Substitutions in a nanobody against a DUF5615 protein

The target is a DUF5615 domain-containing protein from Alphaproteobacteria.

Target sequence: MRFLLDENVAKSVCDMLIENGHEAEFVRDLLPAGSADQLVAALAEAQRSILVSHDKDFRSIAPRIPDGQRAKFRSLSMLRLMCPEFAAAGRVKHCLPFIELEFAESAKRHDTRMIVEVKKAMISIYL

Starting nanobody (both chains numbered sequentially): DVQLVESGGGLVQPGGSLRLSCAASGRSISDFAVGWFRQAPGKAREFVVAISRSGTTVDAVSLEGRFTISRDNAKNTVYLQINSLRPEDTAVYYCASYYRRPLGGPGSYDILLYWGQGTLVTVSS

Predicted structure:
Amino acid sequence: MRFLLDENVAKSVCDMLIENGHEAEFVRDLLPAGSADQLVAALAEAQRSILVSHDKDFRSIAPRIPDGQRAKFRSLSMLRLMCPEFAAAGRVKHCLPFIELEFAESAKRHDTRMIVEVKKAMISIYL
Amino acid sequence: DVQLVESGGGLVQPGGSLRLSCAASGRSISDFAVGWFRQAPGKAREFVVAISRSGTTVDAVSLEGRFTISRDNAKNTVYLQINSLRPEDTAVYYCASYYRRPLGGPGSYDILLYWGQGTLVTVSS
């Protein structure tokens, strides 16, 4: 899978994704510092990358339940980190097989978006 | 609730093959995605391979395709075929089932895991 990491995501998350055979890069390596959230979301959608962010970021751009007429990024998939930042790499690593499996199932239905919330003790999925 | 029981572990020689079974009871395995994990002595539990309800598979890149998962819904069982066994494959092997629990919104669900008790595989000459 291909991941695009928001600037506040720990480098250890990026390193773990690469170690587990995925492509991962930071927004700051592709866009100027302080780029608008809409531009970051557009980049992720254009690359077909999963946008990785903390739980409060991008909520208005990629809502749990997209409003069809107001949804701007209908094919944007996200991985929202809803766990402590210091534990994020370990928590994502533990959940990664489950996340891959759900994305593989989504692709069979030609679904173009999936919002994954990685919580302290569980995963929530929003299609 | 579902109960999972692994079997088929034992002592095998390097280069050998082994087939593990994960038998389910309480619920039909056809309603679940299933994965295999392993835990070597003194190490964290690691992912091996998983299969979706529709038959899509995901495997750990480091295992080089030596591990093959299959499901037999008629027997309510999932299998792990292990080929070209190496001493570093020595571990307790666990099966886990991934259950979707609806969250009440359209297309929303949680992923729930049920674990077996494990079966020991020992690879030595």

All structures and binding effects here are computational predictions rather than laboratory measurements.

Q: Could D31S, R53Y and V58Y cost the nanobody some of its predicted grip on the target?

A: Yes, the predicted grip loosens, so the starting design remains the reference, the best so far. D31 in CDR1 and R53 in CDR2 have no lasting target contacts, while V58 in CDR2 rests against the target's helical E100 and L101. Tyrosine may crowd that spot, but the mutant cannot be placed reliably enough to tell.

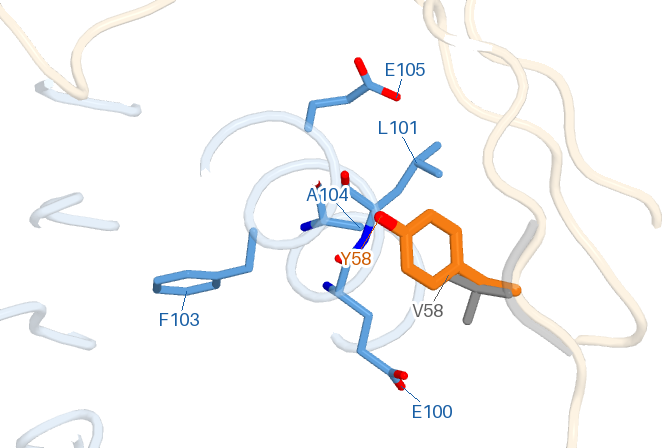
V58Y laid onto the reference pose near target E100 and L101, with the old side chain gray, the new one orange and target residues blue. Throughout, dashed lines are the polar contacts of just the one model drawn; the description keeps to bonds found in a majority of the models.

Q: In the model, do S52H and L113W help or hurt?

A: They hurt predicted binding and are dropped. S52 in CDR2 lies against target L101 and E105, hydrogen-bonding to the latter, and L113 in CDR3 touches target F98. Both replacements add bulky rings that may not fit, though the mutant's position is too uncertain to show a clash.

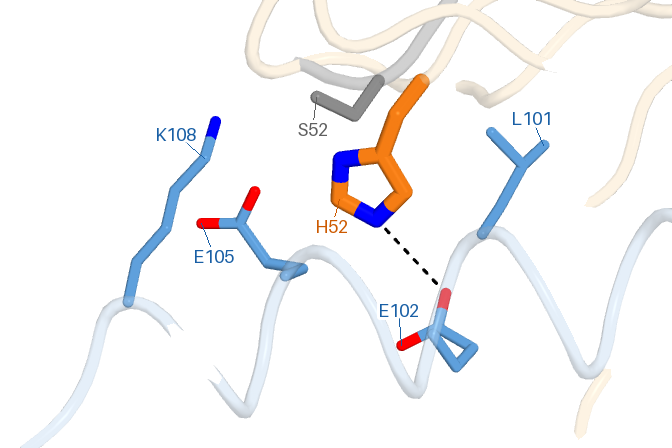
S52H with target L101, E102, E105 and K108.

Q: True or false: Y109W and D110L would boost the nanobody's predicted affinity.

A: False; predicted affinity falls steeply, and the reference stands. In CDR3, Y109 pairs its backbone with target strand residue I125 and hydrogen-bonds to target E102. D110 touches target M122 and hydrogen-bonds to S124. Tryptophan lacks the hydroxyl and leucine the carboxylate, which may be why no dependable complex emerges.

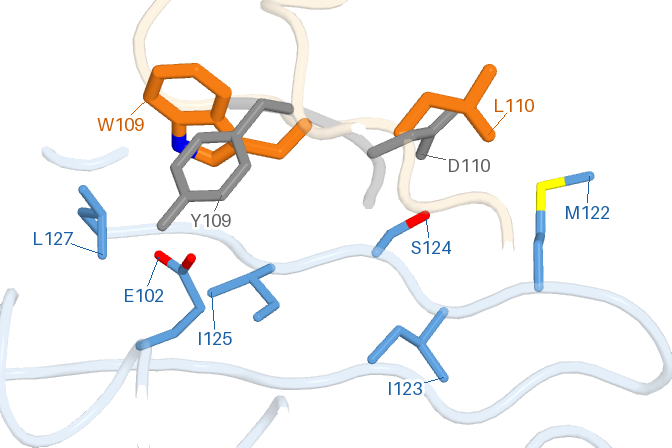
Y109W and D110L with target E102, M122, S124 and I125.

Q: Can you tell me whether A33N and G107N improve or worsen predicted binding?

A: Neither; they look neutral in the model and are not kept. In CDR1, A33 only grazes target L101, whereas N33 rests on it and hydrogen-bonds to target E102. In CDR3, N107 keeps glycine's backbone bond to target L127 and adds packing there. Extra contacts alone do not guarantee a better design.

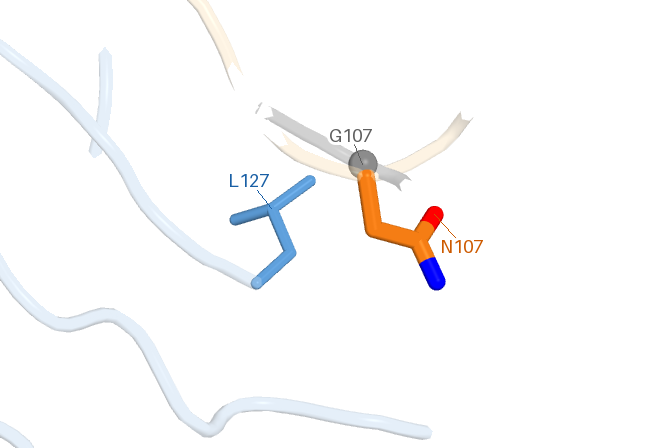
G107N beside target L127.

Q: Could S52K and L103T weaken the modelled grip?

A: Yes, the modelled grip loosens sharply, and both are discarded. Lysine might seem a good partner for target E105, but it is much longer than the serine tucked against the helix. Threonine in CDR3 also offers less hydrophobic surface than L103 presents to target Y126. Without a trustworthy structure, either could be responsible.

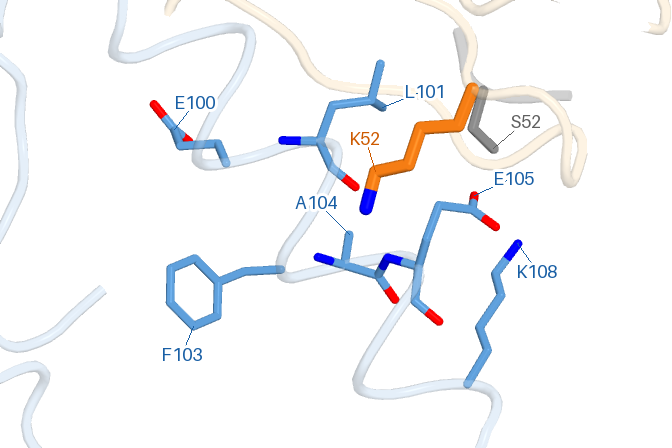
S52K laid onto the reference pose near target L101, E105 and K108.

Q: Are S54T and D110P expected to help or hurt?

A: They hurt predicted binding badly, leaving the reference unchanged. S54 in CDR2 hydrogen-bonds to target E105 and K108, and threonine retains a hydroxyl for that job. Proline removes the carboxylate facing target S124 and constrains the backbone beside the target strand. That makes D110P the likelier culprit, although the model settles on no clear arrangement.

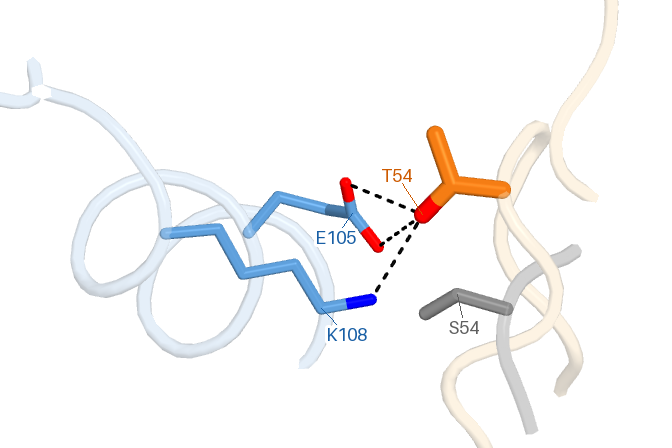
S54T with target E105 and K108.

Q: True or false: S54D, D110R and I111R would raise computed affinity.

A: False; computed affinity drops a long way, and none is retained. I111 in CDR3 nestles against target E102, I123 and I125 and pairs its backbone with I123. Arginine brings charge into this largely hydrophobic site, D110R reverses a charge next door, and D54 may repel target E105. These remain guesses, since the mutant finds no convincing fit.

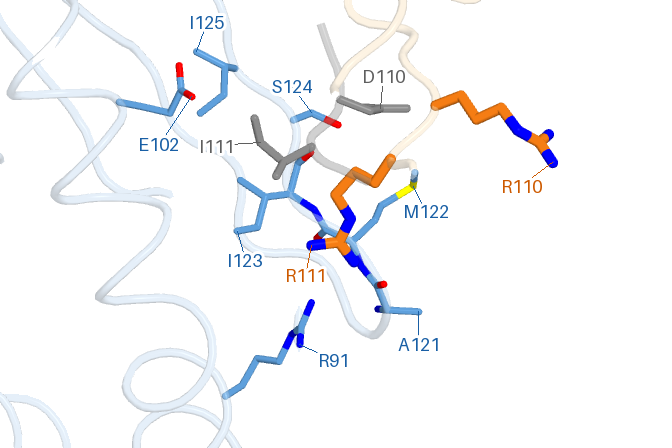
I111R and D110R laid onto the reference pose near target M122, I123, S124 and I125.

Q: Can you tell me whether R100K, I111M and L113V improve or worsen modelled binding?

A: Neither; the prediction is about level, so the reference stays. K100 in CDR3 preserves arginine's salt bridge to target E102 without its close approach to the positive target R109. M111 keeps the backbone pairing and reaches target F98, while the shorter V113 loses touch with F98. Gains and losses may cancel.

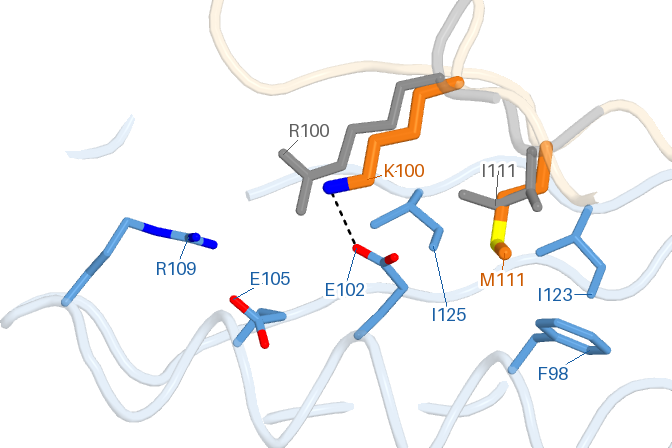
I111M and R100K with target F98, E102, R109, I123 and I125.

Q: Could V58Y and S108G cost the nanobody some predicted grip?

A: Yes, the predicted loss is large, and the pair is set aside. Tyrosine again replaces the compact valine against target E100 and L101. Glycine removes the CDR3 side chain that meets target Y126 and makes the loop more flexible. No reliable pose is available to separate these effects.

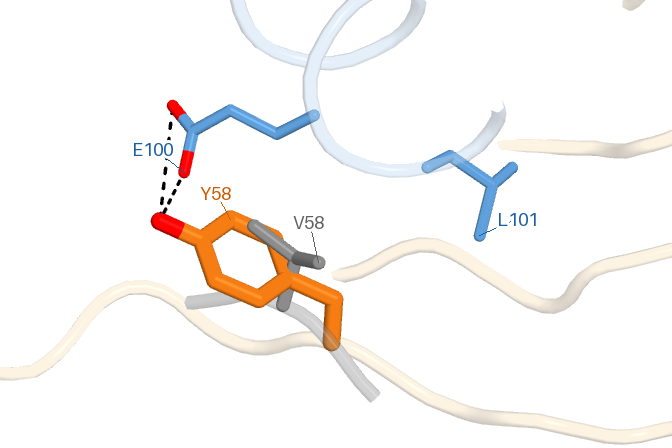
V58Y with target E100 and L101.

Q: Do G55Q and L113F help or hurt in the prediction?

A: Neither; predicted binding hardly moves, and they are not adopted. G55 in CDR2 only brushes target K108, and glutamine finds no stable partner. F113 keeps leucine's contact with target F98 and extends to I123, so a phenyl ring appears to fit here without an evident benefit.

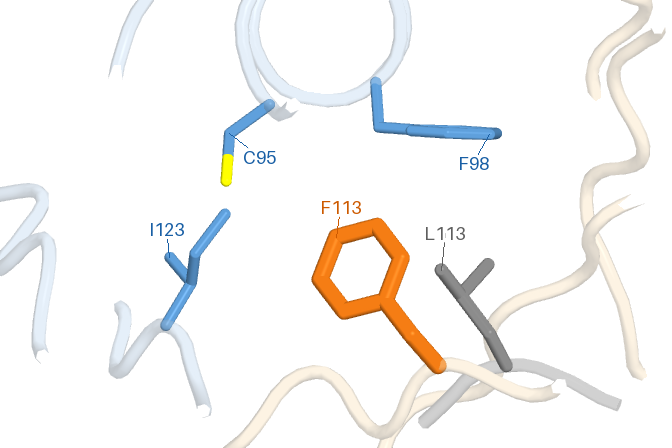
L113F with target C95, F98 and I123.

Q: True or false: S52D and D110E would boost modelled affinity.

A: False; modelled affinity stays roughly level, and the reference holds. D52 loses serine's contacts with target L101 and E105, perhaps through charge repulsion. E110 still touches target M122 but no longer bonds to S124. The nanobody also shifts: framework F37 and F47 leave target F98 and P97, while framework K43 and A44 bond to target E19 and N20, possibly compensating.

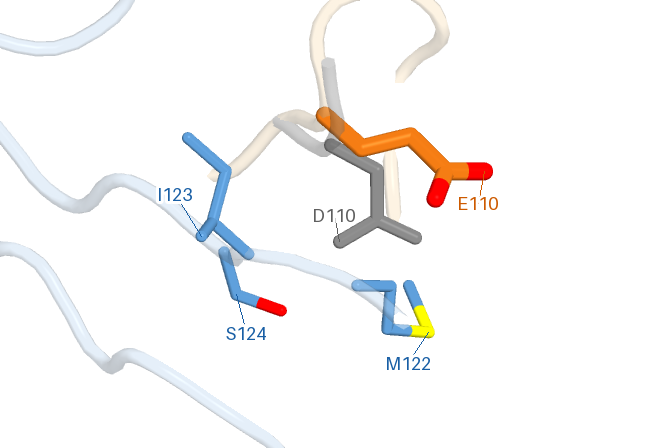
D110E with target M122, I123 and S124.

Q: Can you tell me whether S108G and I111R improve or worsen computed binding?

A: They worsen it greatly in the prediction and are left behind. The mutant, which cannot be docked with certainty, gives up the serine against target Y126 and the isoleucine against target I123 and I125. Each substitution has already appeared in a much poorer mutant, but neither has been tested alone.

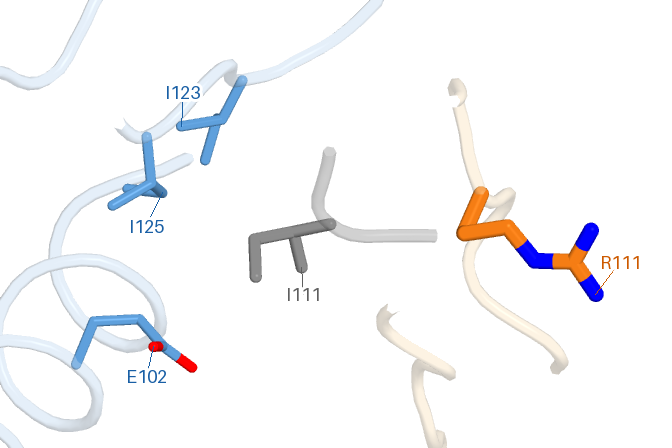
I111R laid onto the reference pose near target E102, I123 and I125.

Q: Could R53Y and T56I loosen the predicted grip?

A: No, the predicted grip tightens, and this mutant becomes the reference. Where R53 had no steady partner, Y53 lies against target E102 and E105 and hydrogen-bonds to E102, a contact the nanobody's Y109 gives up. In CDR2, I56 trades threonine's hydrogen bond to target K108 for broader packing across A104, E105 and K108. The nanobody's S54 also gains a backbone bond to target E105. Fuller coverage of the helix plausibly explains the gain, and the first mutant may have lost ground despite R53Y.

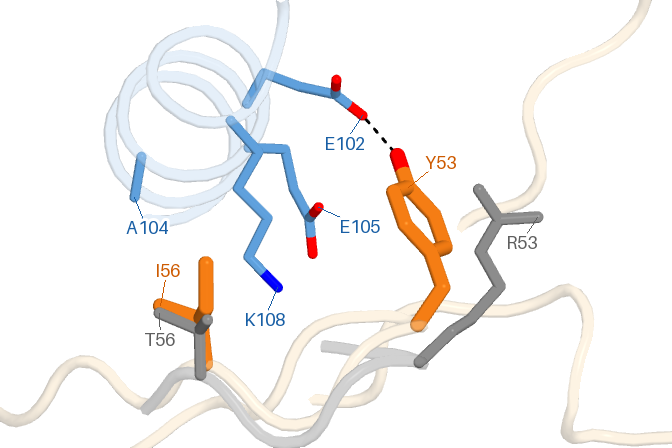
T56I and R53Y with target E102, A104, E105 and K108.

Q: Do Y53M, Y98V and S108V help or hurt modelled binding?

A: They hurt it severely in the model and are not carried forward. M53 loses the hydrogen bond to target E102 and scarcely reaches E105. In CDR3, V98 still touches target F98 but no longer L101, while V108 keeps serine's contact with target Y126. Losing both aromatic rings probably thins the packing on the helix, though S108V may contribute.

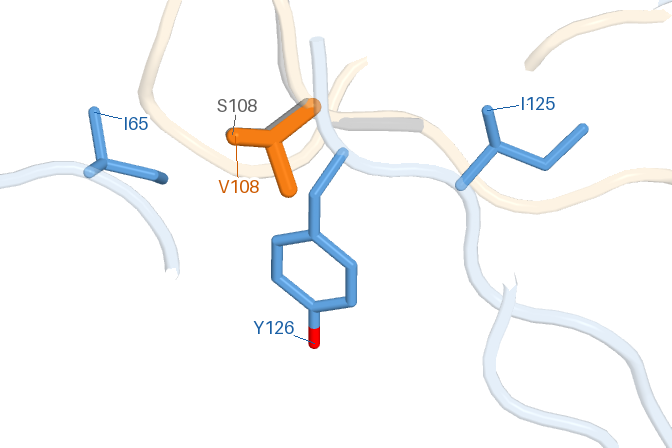
S108V with target I65, I125 and Y126.

Q: True or false: S54A and Y109F would increase predicted affinity.

A: False; predicted affinity plunges, and the reference is retained. Each substitution removes a hydroxyl. That of S54 serves target E105 and K108, whereas Y109 in this reference pairs its backbone with target I125 and leans on L127. S54A thus has the more obvious cost, but with no credible complex, Y109F cannot be cleared.

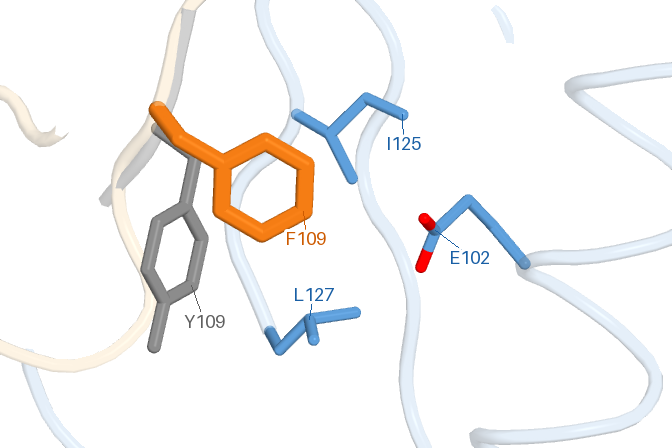
Y109F with target E102, I125 and L127.

Q: Can you tell me whether S54T, P106R and I111M improve or worsen predicted binding?

A: They improve it in the model, making this the new reference. T54 preserves serine's hydrogen bonds and adds packing on target E105. M111 retains the contacts with target I123 and I125 and also reaches F98 and E102. In CDR3, P106 barely met target I65, and R106 has no lasting partner. The added packing may outweigh the loss of the nanobody's R100 salt bridge to target E102 and its G107 backbone bond to target L127. No single substitution can be credited, though threonine's fit here strengthens the earlier suspicion of D110P.

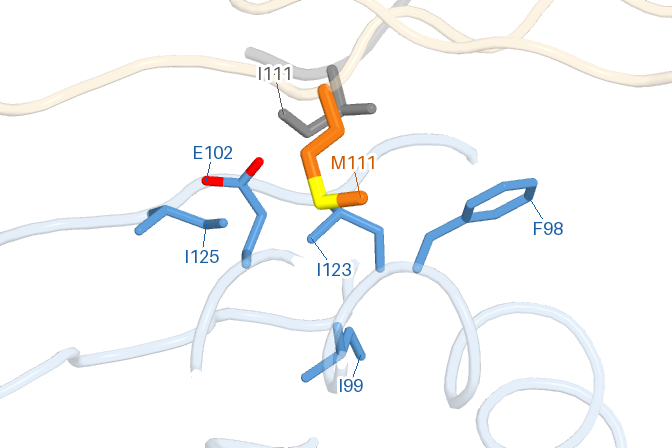
I111M with target F98, E102, I123 and I125.

Q: Could T54R and Y109N cost the nanobody some of its computed grip?

A: Yes, the computed grip weakens drastically, so both are dropped. Arginine replaces a small hydroxyl-bearing residue with a long, positive one beside target K108. Asparagine is probably too short to span target E102 and I125, as Y109 does in this reference. The mutant's placement is too doubtful to confirm either idea.

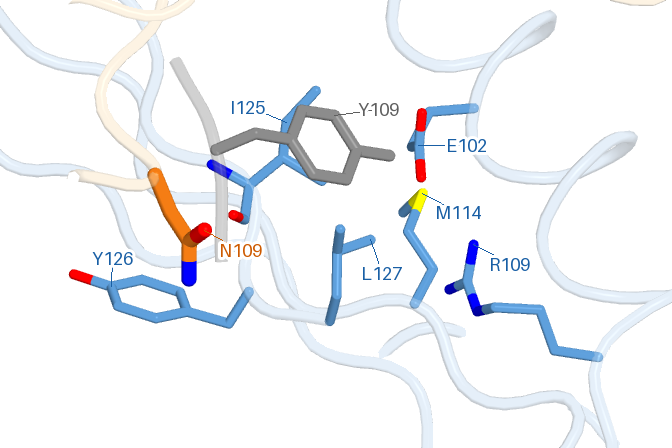
Y109N with target E102, R109, I125 and L127.

Q: Do G104S and L113E help or hurt predicted binding?

A: They help in the prediction, and the mutant becomes the reference. CDR3 position 104 has no persistent target contact before or after. E113 exchanges leucine's packing on target F98 for packing and a hydrogen bond with target H94. Framework W115 also meets that histidine, and the nanobody's A33 reaches target F98, although its Y98 lets go of target E102. The H94 contacts are a plausible source of the gain, but G104S could help by shaping the loop.

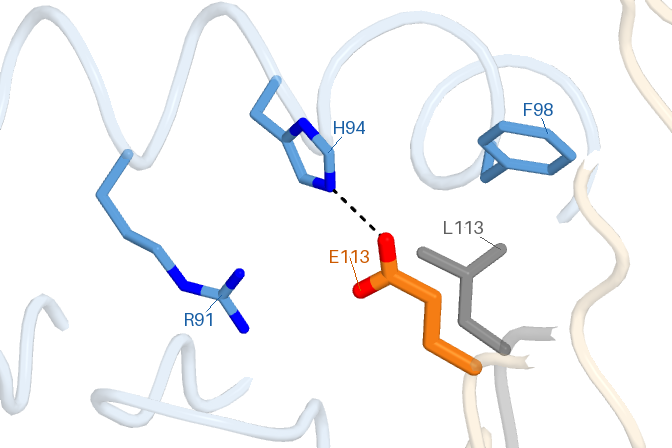
L113E with target R91, H94 and F98.

This last reference is the best design overall. It carries R53Y, S54T, T56I, G104S, P106R, I111M and L113E, has a confidently modelled interface, and is predicted to bind far better than the start.

Final sequence: DVQLVESGGGLVQPGGSLRLSCAASGRSISDFAVGWFRQAPGKAREFVVAISYTGITVDAVSLEGRFTISRDNAKNTVYLQINSLRPEDTAVYYCASYYRRPLSGRGSYDMLEYWGQGTLVTVSS

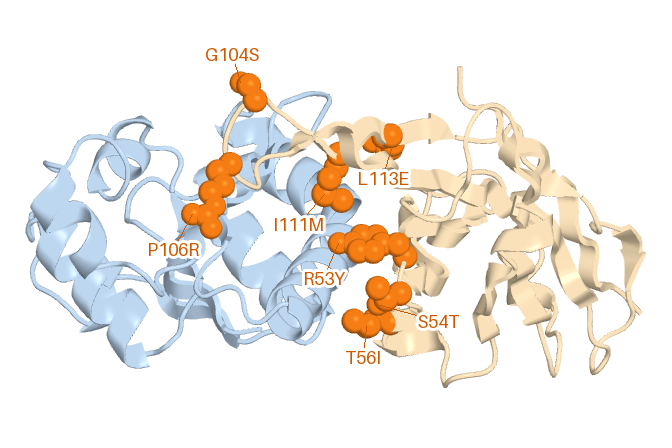
The final complex, with the target pale blue, the nanobody pale orange and side chains that differ from the start as orange spheres.

The predictions favor a binder that covers the target's helical face from H94 to R109 while pairing with its strand at I123 and I125. Along the helix, they favor small hydroxyl-bearing residues at nanobody positions 52 and 54 for target E105 and K108, tyrosine at 53 for target E102, and compact hydrophobic residues at 56 and 58 around target L101. Nanobody F37, F47 and Y98 cover target P97 and F98, and glutamate at 113 suits target H94. Along the strand, they favor serine at nanobody position 108, tyrosine at 109, an acidic residue at 110, and methionine or isoleucine at 111.

Because substitutions always came in groups, the warnings are inferences. The predictions discourage large side chains at nanobody positions 52 and 58, charge or loss of the hydroxyl at 54, replacing S108 or Y109, removing the acid at 110, and arginine at 111.